The target is a DUF2442 domain-containing protein.

Target sequence: MNTLAIKFDDHAVDVSFTKTSLHFVLADGREISAPLEWFPRLRDATDDERKNWRFIGNGLGVHWSKIDEDVSVKALMKGTD

Starting nanobody, numbered sequentially along the chain: QVQLQESGGGLVQAGGSLRLSCAASGRTDDTYHIGWFRKAPGKEREFVAAIFWIIGYIYYADSVKGRFAFSRDNAKNTVYLQMNSLKPEDTAVYYCVANKGVSFGRFLDGDYNYWGQGTQVTVSS

The two are predicted to dock like this:
């Protein structure tokens, strides 16, 4: 019997906010939430500033032009040293 | 910590080309953002170009788009700025810059914690 193969795909297909979190939906169906306090410019941004975003790197990152903020979905999943 | 060393600056006639190099040394992972700022006399520091390394996304200031080309050599931990069609307005000290993180501001010099010593580029008419 075959096991369903799951291919990871780390690019985002959607971006949203909760009161405390930045949220991404990935192409492979995973969802990633990160605390907004990690992103002071996004935390302090207005709703209009938060809505003004676009994908970069085909969804591997997101750019908010009004506040000059790029976030890497790939780096969030990997972490930094 | 990261240390950045620029090279390749010099004097060139308008319309000419130069290639700047920046060697990064120290502990580096692929969450560094590496790029270039420049400072002309009497002007504020100006973003030129950078790469969001982990996603391979390169971005440019509008003033240099189409004339400057950013590239990297992963094996040498080095980035390059090929500057073509140079204008007197491009005269400046060019700094290699970097920051580490999962997020990154492009245009503000305060978002970059690591700075090279700078290399002078002078474009004569």
């Amino acid at each position: 019997m075959n096991t369903l193969a799951i291919k990871f795909d780390d690019h985002a297909v959607d971006v949203s906010f909760t009161k405390t979190s930045l949220h991404f939906v990935l192409a492979d169906g995973r969802e990633i939430s990160a605390p907004l306090e990690w992103f002071p410019r996004l935390r302090d941004a207005t709703d209009d500033e938060r809505k003004n975003w676009r994908f970069i790197g085909n969804g591997l990152g997101v750019h908010w032009s009004k506040i000059d903020e790029d976030v890497s979905v790939k780096a969030l999943m990997k972490g930094t040293d | 910590q990261v240390q950045l060393q620029e090279s390749g600056g010099g004097l060139v006639q308008a319309g000419g080309s130069l290639r700047l190099s920046c060697a990064a040394s120290g502990r580096t992972d692929d969450t560094y953002h590496i790029g270039w700022f420049r400072k002309a006399p009497g002007k504020e520091r100006e973003f030129v170009a950078a790469i969001f390394w982990i996603i391979g996304y390169i971005y440019y200031a509008d003033s240099v788009k189409g004339r400057f080309a950013f590239s990297r050599d992963n094996a040498k931990n080095t980035v390059y700025l090929q500057m073509n069609s140079l204008k007197p307005e491009d005269t400046a000290v060019y700094y290699c810059v970097a920051n580490k993180g999962v997020s990154f501001g492009r245009f503000l010099d305060g978002d970059y914690n690591y700075w090279g010593q700078g290399t002078q580029v002078t474009v004569s008419s």

Every structure and outcome described here is a computational prediction, not a measurement.

Problem: The first step changes the binder's isoleucine 55 to leucine, tyrosine 57 to arginine, valine 102 to phenylalanine and aspartate 111 to arginine. On the target, Ile55 and Tyr57 touch Ile56, Val102 meets Phe39, Ala75 and Leu76, and Asp111 pairs with Arg41. What happens?

Solution: The design is more likely to bind, by the model, and becomes the template for further substitutions. Phe102 additionally reaches target Trp38 and Thr80, Arg57 forms salt bridges with target Asp68 and Asp70, and Leu55 touches target Leu60, Gly61 and Ser72. Arg111 has no steady partner. Fuller hydrophobic packing and complementary charge probably help, though no substitution can be credited alone.

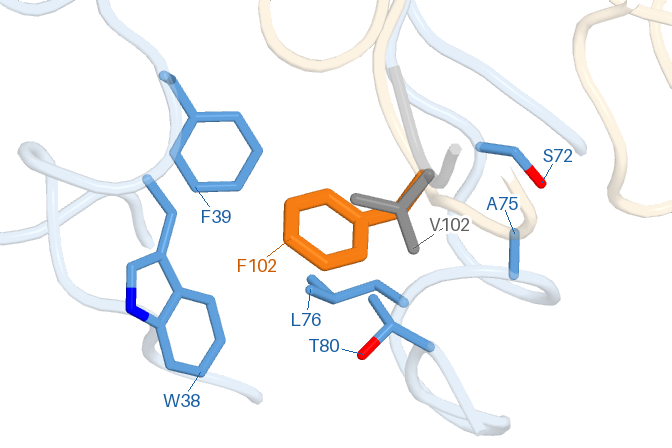
Valine 102 to phenylalanine, old side chain gray and new orange, with target residues including Trp38, Phe39 and Leu76 in blue. Dashes in these pictures mark polar contacts in a single prediction; the discussion ignores those that don't recur across predictions.

Problem: What about aspartate 29 to proline, leucine 55 to proline, arginine 57 to glutamate and glycine 105 to aspartate? The old residues contact target Lys78, Leu60, Asp70 and Glu69, respectively.

Solution: The model finds binding far less likely, so the template stays. No reliable pose emerges. Both new carboxylates would plausibly be repelled by the target's acidic stretch, Asp68 to Asp70.

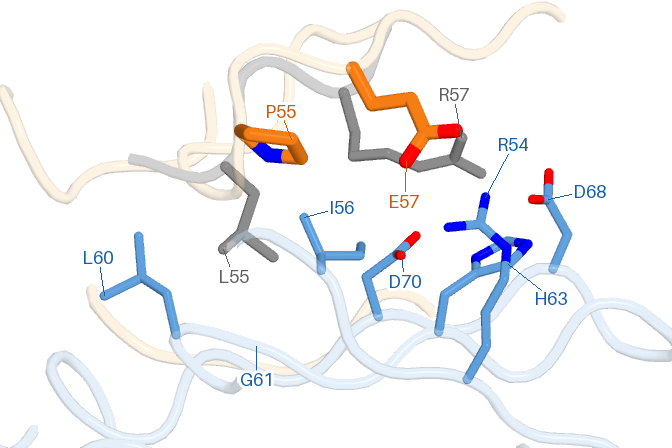
Arginine 57 to glutamate and leucine 55 to proline, overlaid on the template's pose near target Leu60, Asp68 and Asp70.

Problem: Next come aspartate 29 to tyrosine, leucine 55 to arginine, phenylalanine 104 to proline and aspartate 109 to threonine. Asp29 pairs with target Lys78, Leu55 touches target Leu60, and Phe104 bonds backbone to backbone with target Asp70. How does this fare?

Solution: Predicted binding is much less likely, and the variant, which cannot be placed confidently, is dropped. Proline lacks an amide hydrogen and may disrupt the backbone pairing.

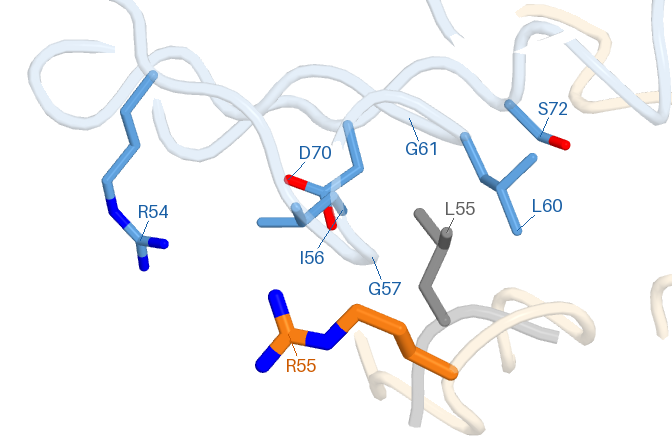
Leucine 55 to arginine, near target Arg54, Ile56 and Leu60.

Problem: Binder Phe52 rests on target Asp70 and Ser72, Arg57 pairs with the acidic stretch, and Phe102 fills the hydrophobic patch around target Trp38. What follows from phenylalanine 52 to asparagine, arginine 57 to tyrosine and phenylalanine 102 to histidine?

Solution: By the model, this variant is far less likely to bind, and the template stands. Its placement is uncertain, but losing salt bridges and two nonpolar rings is a plausible cause.

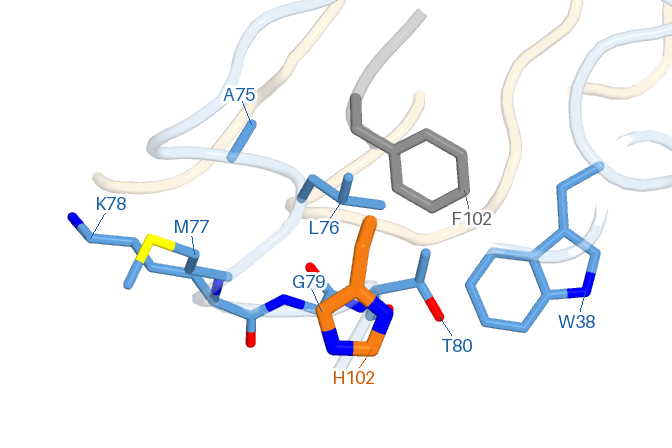
Phenylalanine 102 to histidine, overlaid on the template's pose near target Trp38, Ala75 and Leu76.

Problem: Consider leucine 55 to alanine, arginine 57 to phenylalanine, glycine 101 to lysine and aspartate 109 to asparagine. Leu55 touches target Leu60, Arg57 pairs with target Asp68 and Asp70, and Gly101 grazes target Ala75. What results?

Solution: Binding becomes much less likely in the model, leaving the template unchanged. There is no dependable pose, though alanine presumably covers less surface and phenylalanine cannot form salt bridges.

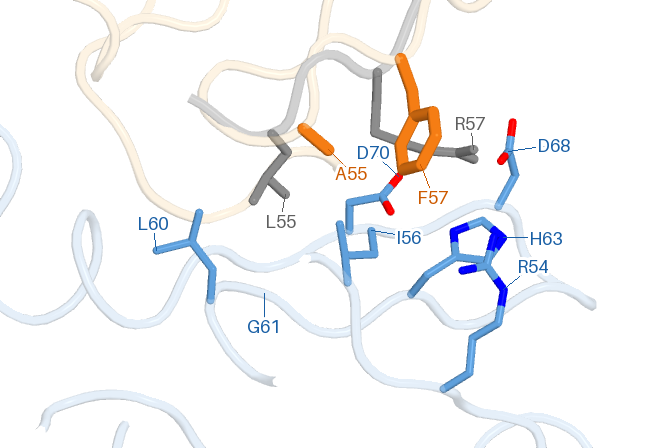
Arginine 57 to phenylalanine and leucine 55 to alanine, overlaid on the template's pose near target Ile56, Leu60 and Asp70.

Problem: What of arginine 57 to tryptophan, tyrosine 59 to glutamate, phenylalanine 102 to isoleucine and arginine 106 to serine? Arg57 and Tyr59 bond to target Asp70, Phe102 occupies the hydrophobic patch, and Arg106 touches target Thr80.

Solution: The model rates it far less likely to bind, and it is discarded. Trp57 lies against target Ile56 and His63, and Ile102 keeps most of the patch, but Glu59 and Ser106 lack steady contacts. Losing the bonds to target Asp70 probably matters.

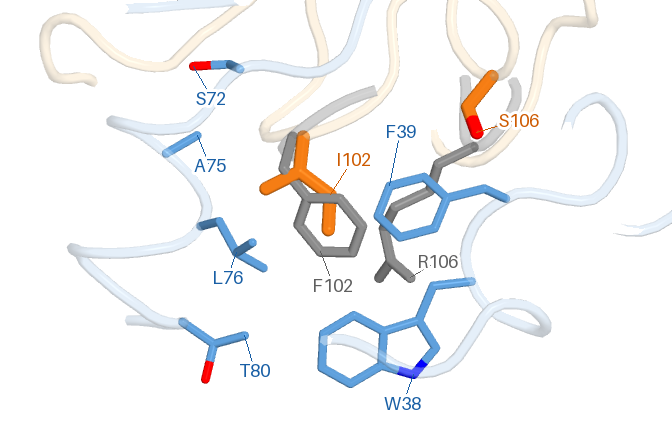
Phenylalanine 102 to isoleucine and arginine 106 to serine, with target Trp38, Phe39 and Thr80.

Problem: This step takes tyrosine 59 to arginine, phenylalanine 102 to aspartate, serine 103 to isoleucine and glycine 105 to histidine. Phe102 sits in the hydrophobic patch, while the others border the target's acidic stretch. What is the effect?

Solution: The computed chance of binding falls sharply, so the template remains. Arg59 gains salt bridges to target Asp68 and Asp70, and Ile103 reaches target Trp38, but Asp102 loses the patch and binder Phe104 loses its backbone bonds. A charge probably suits that nonpolar surface poorly.

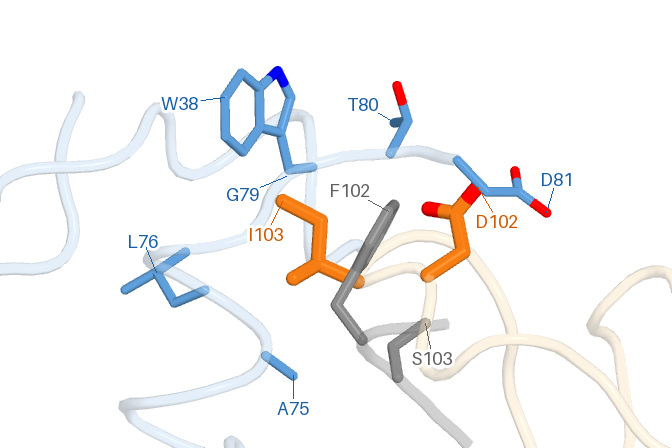
Phenylalanine 102 to aspartate and serine 103 to isoleucine near target Trp38 and Leu76, with the old binder overlaid on the new pose.

Problem: Binder Phe52 contacts target Asp70 and Ser72, Lys100 meets target Thr80 and Asp81, and Phe102 covers the patch. How do phenylalanine 52 to histidine, lysine 100 to isoleucine, phenylalanine 102 to valine and aspartate 109 to leucine fare?

Solution: They make binding far less likely, by the model, and are not kept. Valine may underfill the patch, but without a trustworthy pose the cause stays open.

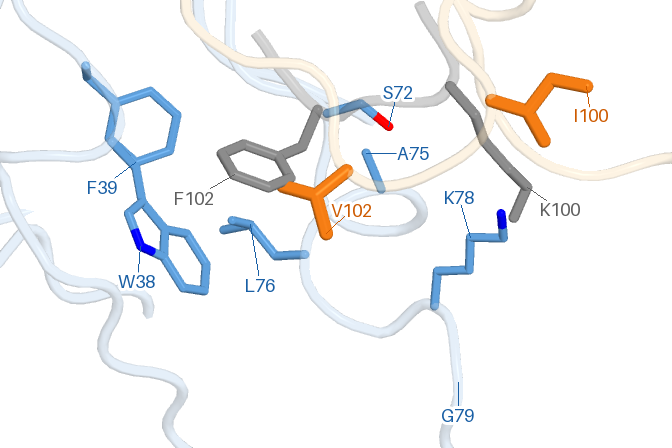
Phenylalanine 102 to valine and lysine 100 to isoleucine, with target Trp38, Phe39 and Leu76.

Problem: What comes of phenylalanine 52 to leucine, leucine 55 to phenylalanine and glycine 105 to asparagine? Phe52 and Leu55 both touch target Ser72, and the Gly105 backbone bonds to target Glu69.

Solution: The prediction is a design much less likely to bind, with no settled pose, so the template holds. Positions 52 and 55 stay hydrophobic, suggesting that shape matters too, although Asn105 could be responsible.

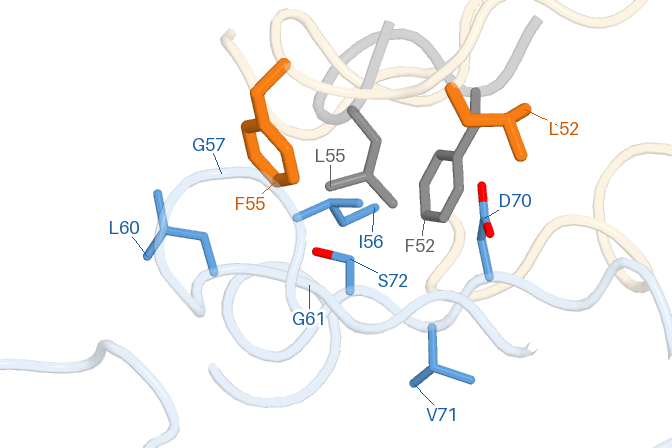
Leucine 55 to phenylalanine and phenylalanine 52 to leucine, with target Leu60, Asp70 and Ser72.

Problem: Take phenylalanine 52 to tyrosine, lysine 100 to serine and phenylalanine 104 to serine. Phe52 touches target Asp70 and Ser72, Lys100 touches target Thr80 and Asp81, and the Phe104 backbone bonds to target Glu69 and Asp70. What happens?

Solution: The model judges this design more likely to bind, making it the new template. Tyr52 preserves the ring's contacts, while Ser100 only brushes the target. Ser104 keeps the backbone pairing and hydrogen-bonds to target Glu69 and the Asp70 backbone, and binder Asp109 now pairs with target Arg41. This richer polar network may explain the gain.

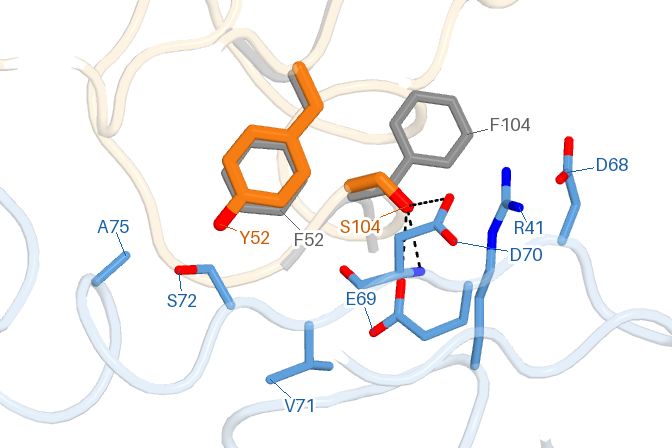
Phenylalanine 104 to serine and phenylalanine 52 to tyrosine, with target Glu69, Asp70 and Ser72.

Problem: What about isoleucine 54 to aspartate, phenylalanine 102 to leucine, glycine 105 to tyrosine and arginine 106 to valine? The old residues contact the target's Lys74, hydrophobic patch, Glu69 and Trp38 backbone, respectively.

Solution: Binding is predicted to be far less likely, and the template stays. Asp54 bonds to target Ser72, Tyr105 meets target Arg41, and Leu102 still covers the patch. However, binder positions 102 and 104 lose their backbone pairing with target Ser72 and Asp70, which probably loosens the CDR3 loop.

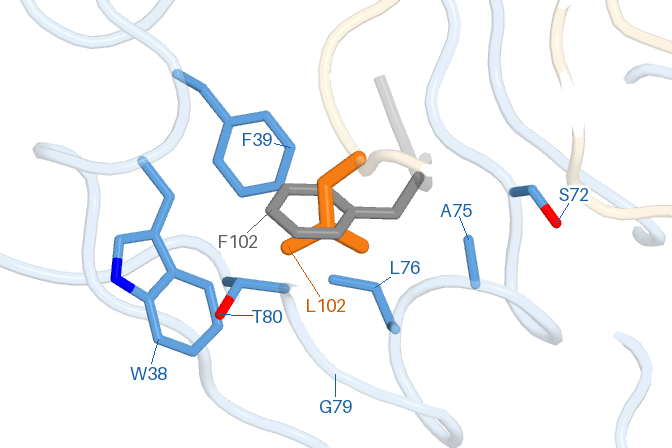
Phenylalanine 102 to leucine, with target Trp38, Phe39 and Ser72.

Problem: Binder Ser104 and Gly105 bond to target Glu69, Leu108 grazes target Arg41 and Asp68, and Tyr112 has no steady contact. What follows from serine 104 to tyrosine, glycine 105 to glutamine, leucine 108 to arginine and tyrosine 112 to valine?

Solution: This design is far more likely to bind, by the model, and takes over as template. Tyr104 lies against target Asp68 and Asp70 with its backbone bonds intact. Gln105 adds hydrogen bonds to target Arg41 and the Asp68 backbone. Its amide, both donor and acceptor, seems suited to this surface of mixed charge. Arg108 and Val112 have no steady partners, though they could contribute indirectly.

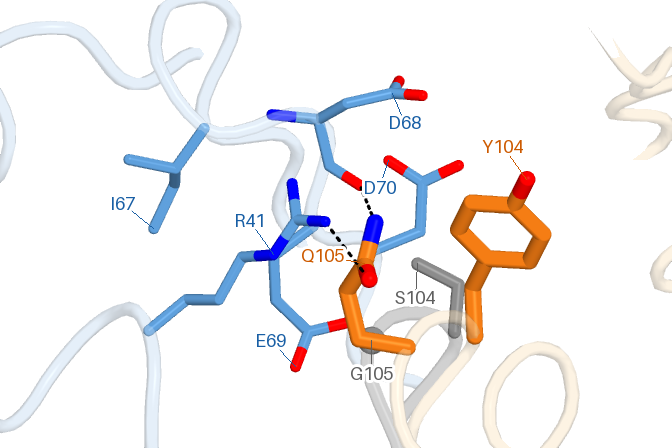
Serine 104 to tyrosine and glycine 105 to glutamine, with target Arg41, Asp68, Glu69 and Asp70.

Problem: How do isoleucine 54 to tyrosine, leucine 55 to isoleucine and glycine 101 to asparagine fare? Ile54 touches target Lys74, Leu55 touches target Ile56 and Leu60, and Gly101 skims target Ala75.

Solution: They leave binding much less likely in the model and are dropped. Tyr54 and Ile55 both contact target Leu60, but binder Tyr52 loses target Asp70, and Arg57 loses target Ile56 and His63. The new shapes may displace their CDR2 neighbours.

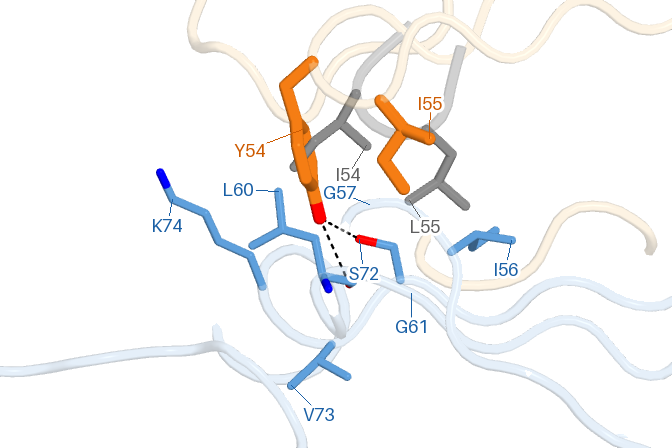
Leucine 55 to isoleucine and isoleucine 54 to tyrosine, with target Ile56, Leu60 and Lys74.

Problem: Consider threonine 31 to isoleucine, tyrosine 52 to asparagine, glycine 101 to serine and arginine 106 to serine. Thr31 touches target Lys74 and Ala75, Tyr52 touches target Asp70 and Ser72, and Arg106 pairs with target Asp81. What results?

Solution: The modelled chance of binding drops steeply, so the template stands. The new residues make little or no contact, and binder Asp29 and Asp30 lose their salt bridges to target Lys78 and Lys74. Weakened contact across all three loops is the likely cause.

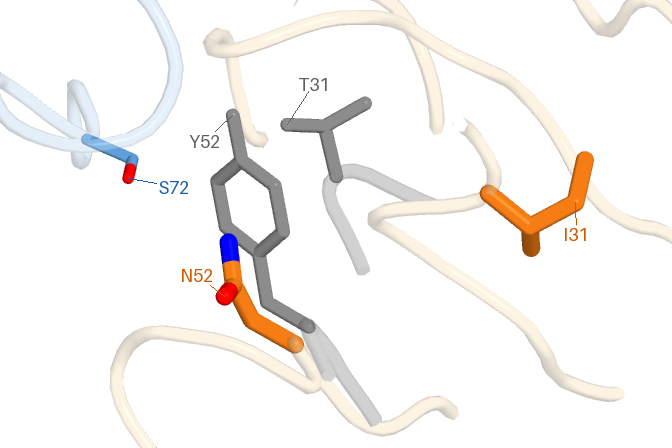
Threonine 31 to isoleucine and tyrosine 52 to asparagine, with target Ser72 and the old binder overlaid on the new pose.

Problem: Binder Arg57 bonds to target His63 and Asp70, while Gly101 and Asn113 just reach target Asp81. What of arginine 57 to aspartate, glycine 101 to tyrosine and asparagine 113 to serine?

Solution: The variant is computed to be far less likely to bind and is set aside. Its pose is unresolved, but Asp57 would probably repel target Asp70, and tyrosine may not fit in glycine's place.

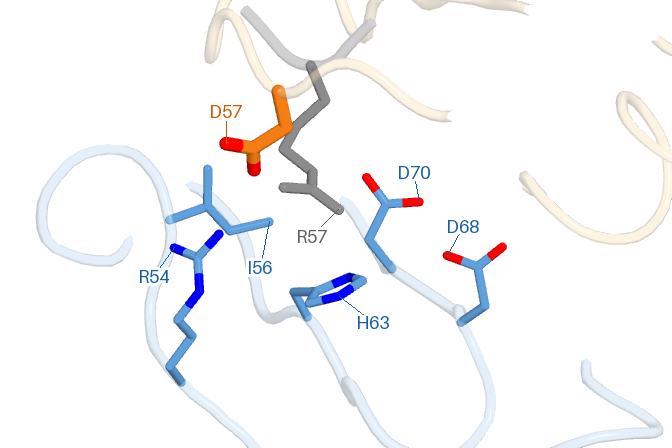
Arginine 57 to aspartate, with target His63, Asp68 and Asp70.

Problem: This step changes threonine 31 to tyrosine, leucine 55 to glycine, phenylalanine 102 to tryptophan and serine 103 to threonine. The old residues contact the target's Lys74, Leu60, hydrophobic patch and Glu69, respectively. What is the effect?

Solution: By the model, binding is much less likely, and the template remains. No convincing pose appears. Glycine removes a packing side chain, and tryptophan may be too bulky for the patch.

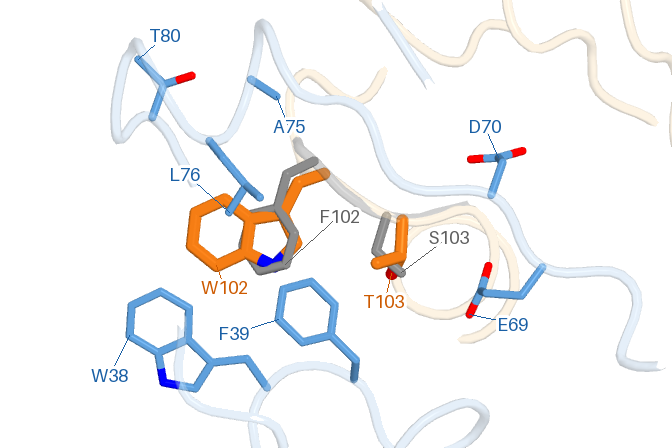
Phenylalanine 102 to tryptophan and serine 103 to threonine, with target Trp38, Phe39 and Glu69.

Problem: What comes of leucine 55 to isoleucine, glycine 101 to alanine, tyrosine 104 to phenylalanine and arginine 106 to glycine? Leu55 touches target Leu60, Gly101 skims target Ala75, Tyr104 lines the acidic stretch, and Arg106 bonds to target Trp38 and Asp81.

Solution: The model considers the result far less likely to bind, so it is not kept. With no reliable pose, contacts cannot explain why, though losing the bonds of Arg106 may contribute.

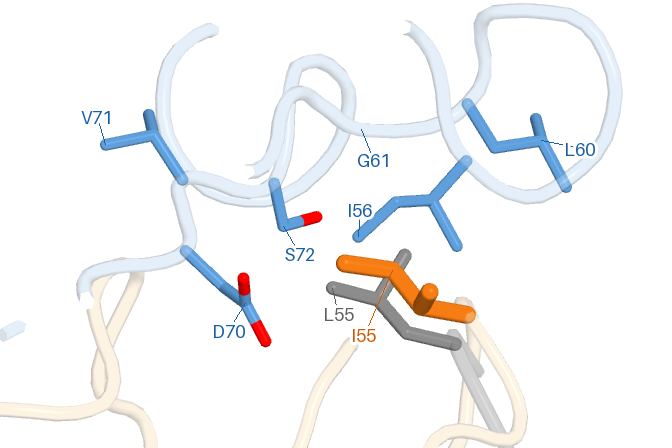
Leucine 55 to isoleucine, with target Ile56, Leu60 and Ser72.

Problem: Binder Tyr52 touches target Asp70 and Ser72, Ile54 touches target Lys74, and Arg106 pairs with target Asp81, which Asn113 grazes. How about tyrosine 52 to histidine, isoleucine 54 to valine, arginine 106 to tryptophan and asparagine 113 to tyrosine?

Solution: Predicted binding becomes far less likely, and the template holds. His52 keeps only target Ser72, Val54 scarcely reaches the target, and Trp106 rests on target Trp38 without a salt bridge. Thinner packing and the missing charge pair probably both count.

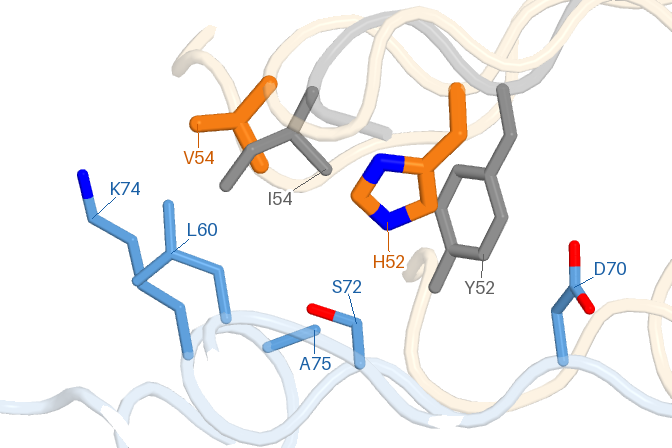
Tyrosine 52 to histidine and isoleucine 54 to valine, with target Asp70, Ser72 and Lys74.

Problem: Take leucine 55 to alanine, serine 103 to glycine, tyrosine 104 to alanine and arginine 111 to serine. The old residues contact target Leu60, Glu69, Asp70 and Asp81, respectively. What happens?

Solution: The design is much less likely to bind, by the model, and is discarded. It has no clear placement, presumably because shortening all four side chains removes both packing and polar bonds.

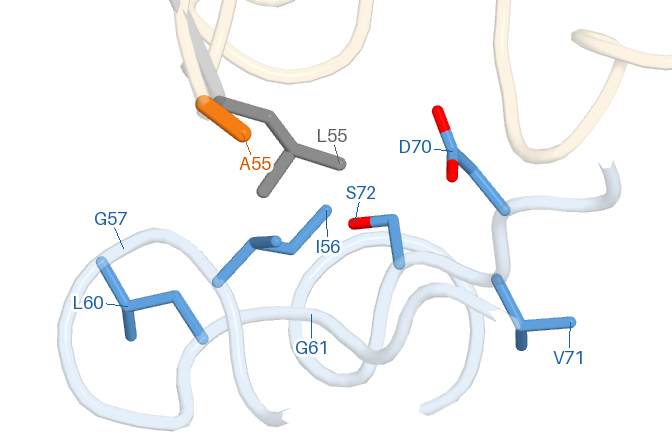
Leucine 55 to alanine, with target Ile56, Leu60 and Ser72.

The best design overall is the template from the twelfth step, which introduces Tyr104 and Gln105. The model rates it far more likely to bind than the starting nanobody and predicts its interface confidently.

Final sequence: QVQLQESGGGLVQAGGSLRLSCAASGRTDDTYHIGWFRKAPGKEREFVAAIYWILGRIYYADSVKGRFAFSRDNAKNTVYLQMNSLKPEDTAVYYCVANSGFSYQRFRDGRVNYWGQGTQVTVSS

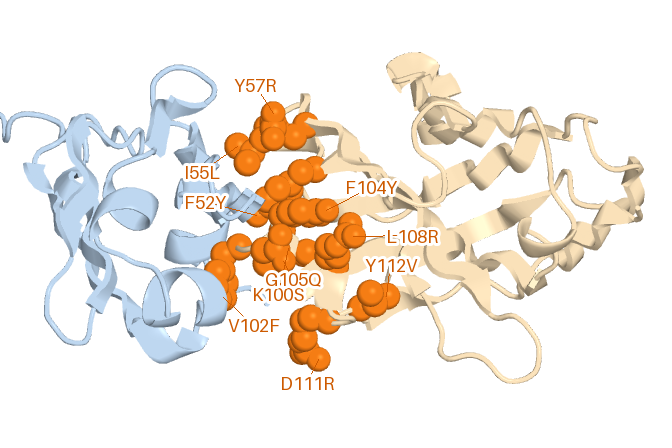
The final complex, target pale blue and binder pale orange, with side chains that differ from the start as orange spheres.

The predictions favor a binder whose CDR3 places phenylalanine at 102 against target Trp38, Phe39, Ala75 and Leu76, with backbone pairing from positions 102 and 104 to target Ser72 and Asp70. Position 104 accepts several side chains, with tyrosine faring best alongside a hydrogen-bonding glutamine at 105. In CDR2, they favor phenylalanine or tyrosine at 52, isoleucine at 54, leucine at 55 against target Leu60, and tyrosine at 59 bonding to target Asp70.

They also favor complementary charges: arginine at 57 for target Asp70, arginines at 106 and 111 for target Asp81, and aspartates at 29 and 30 for target Lys78 and Lys74. They disfavor acids facing the target's acidic stretch, polar residues at 102, shortened packing side chains and disrupted backbone pairing. Because the substitutions always come in groups, each preference for a single position remains an inference.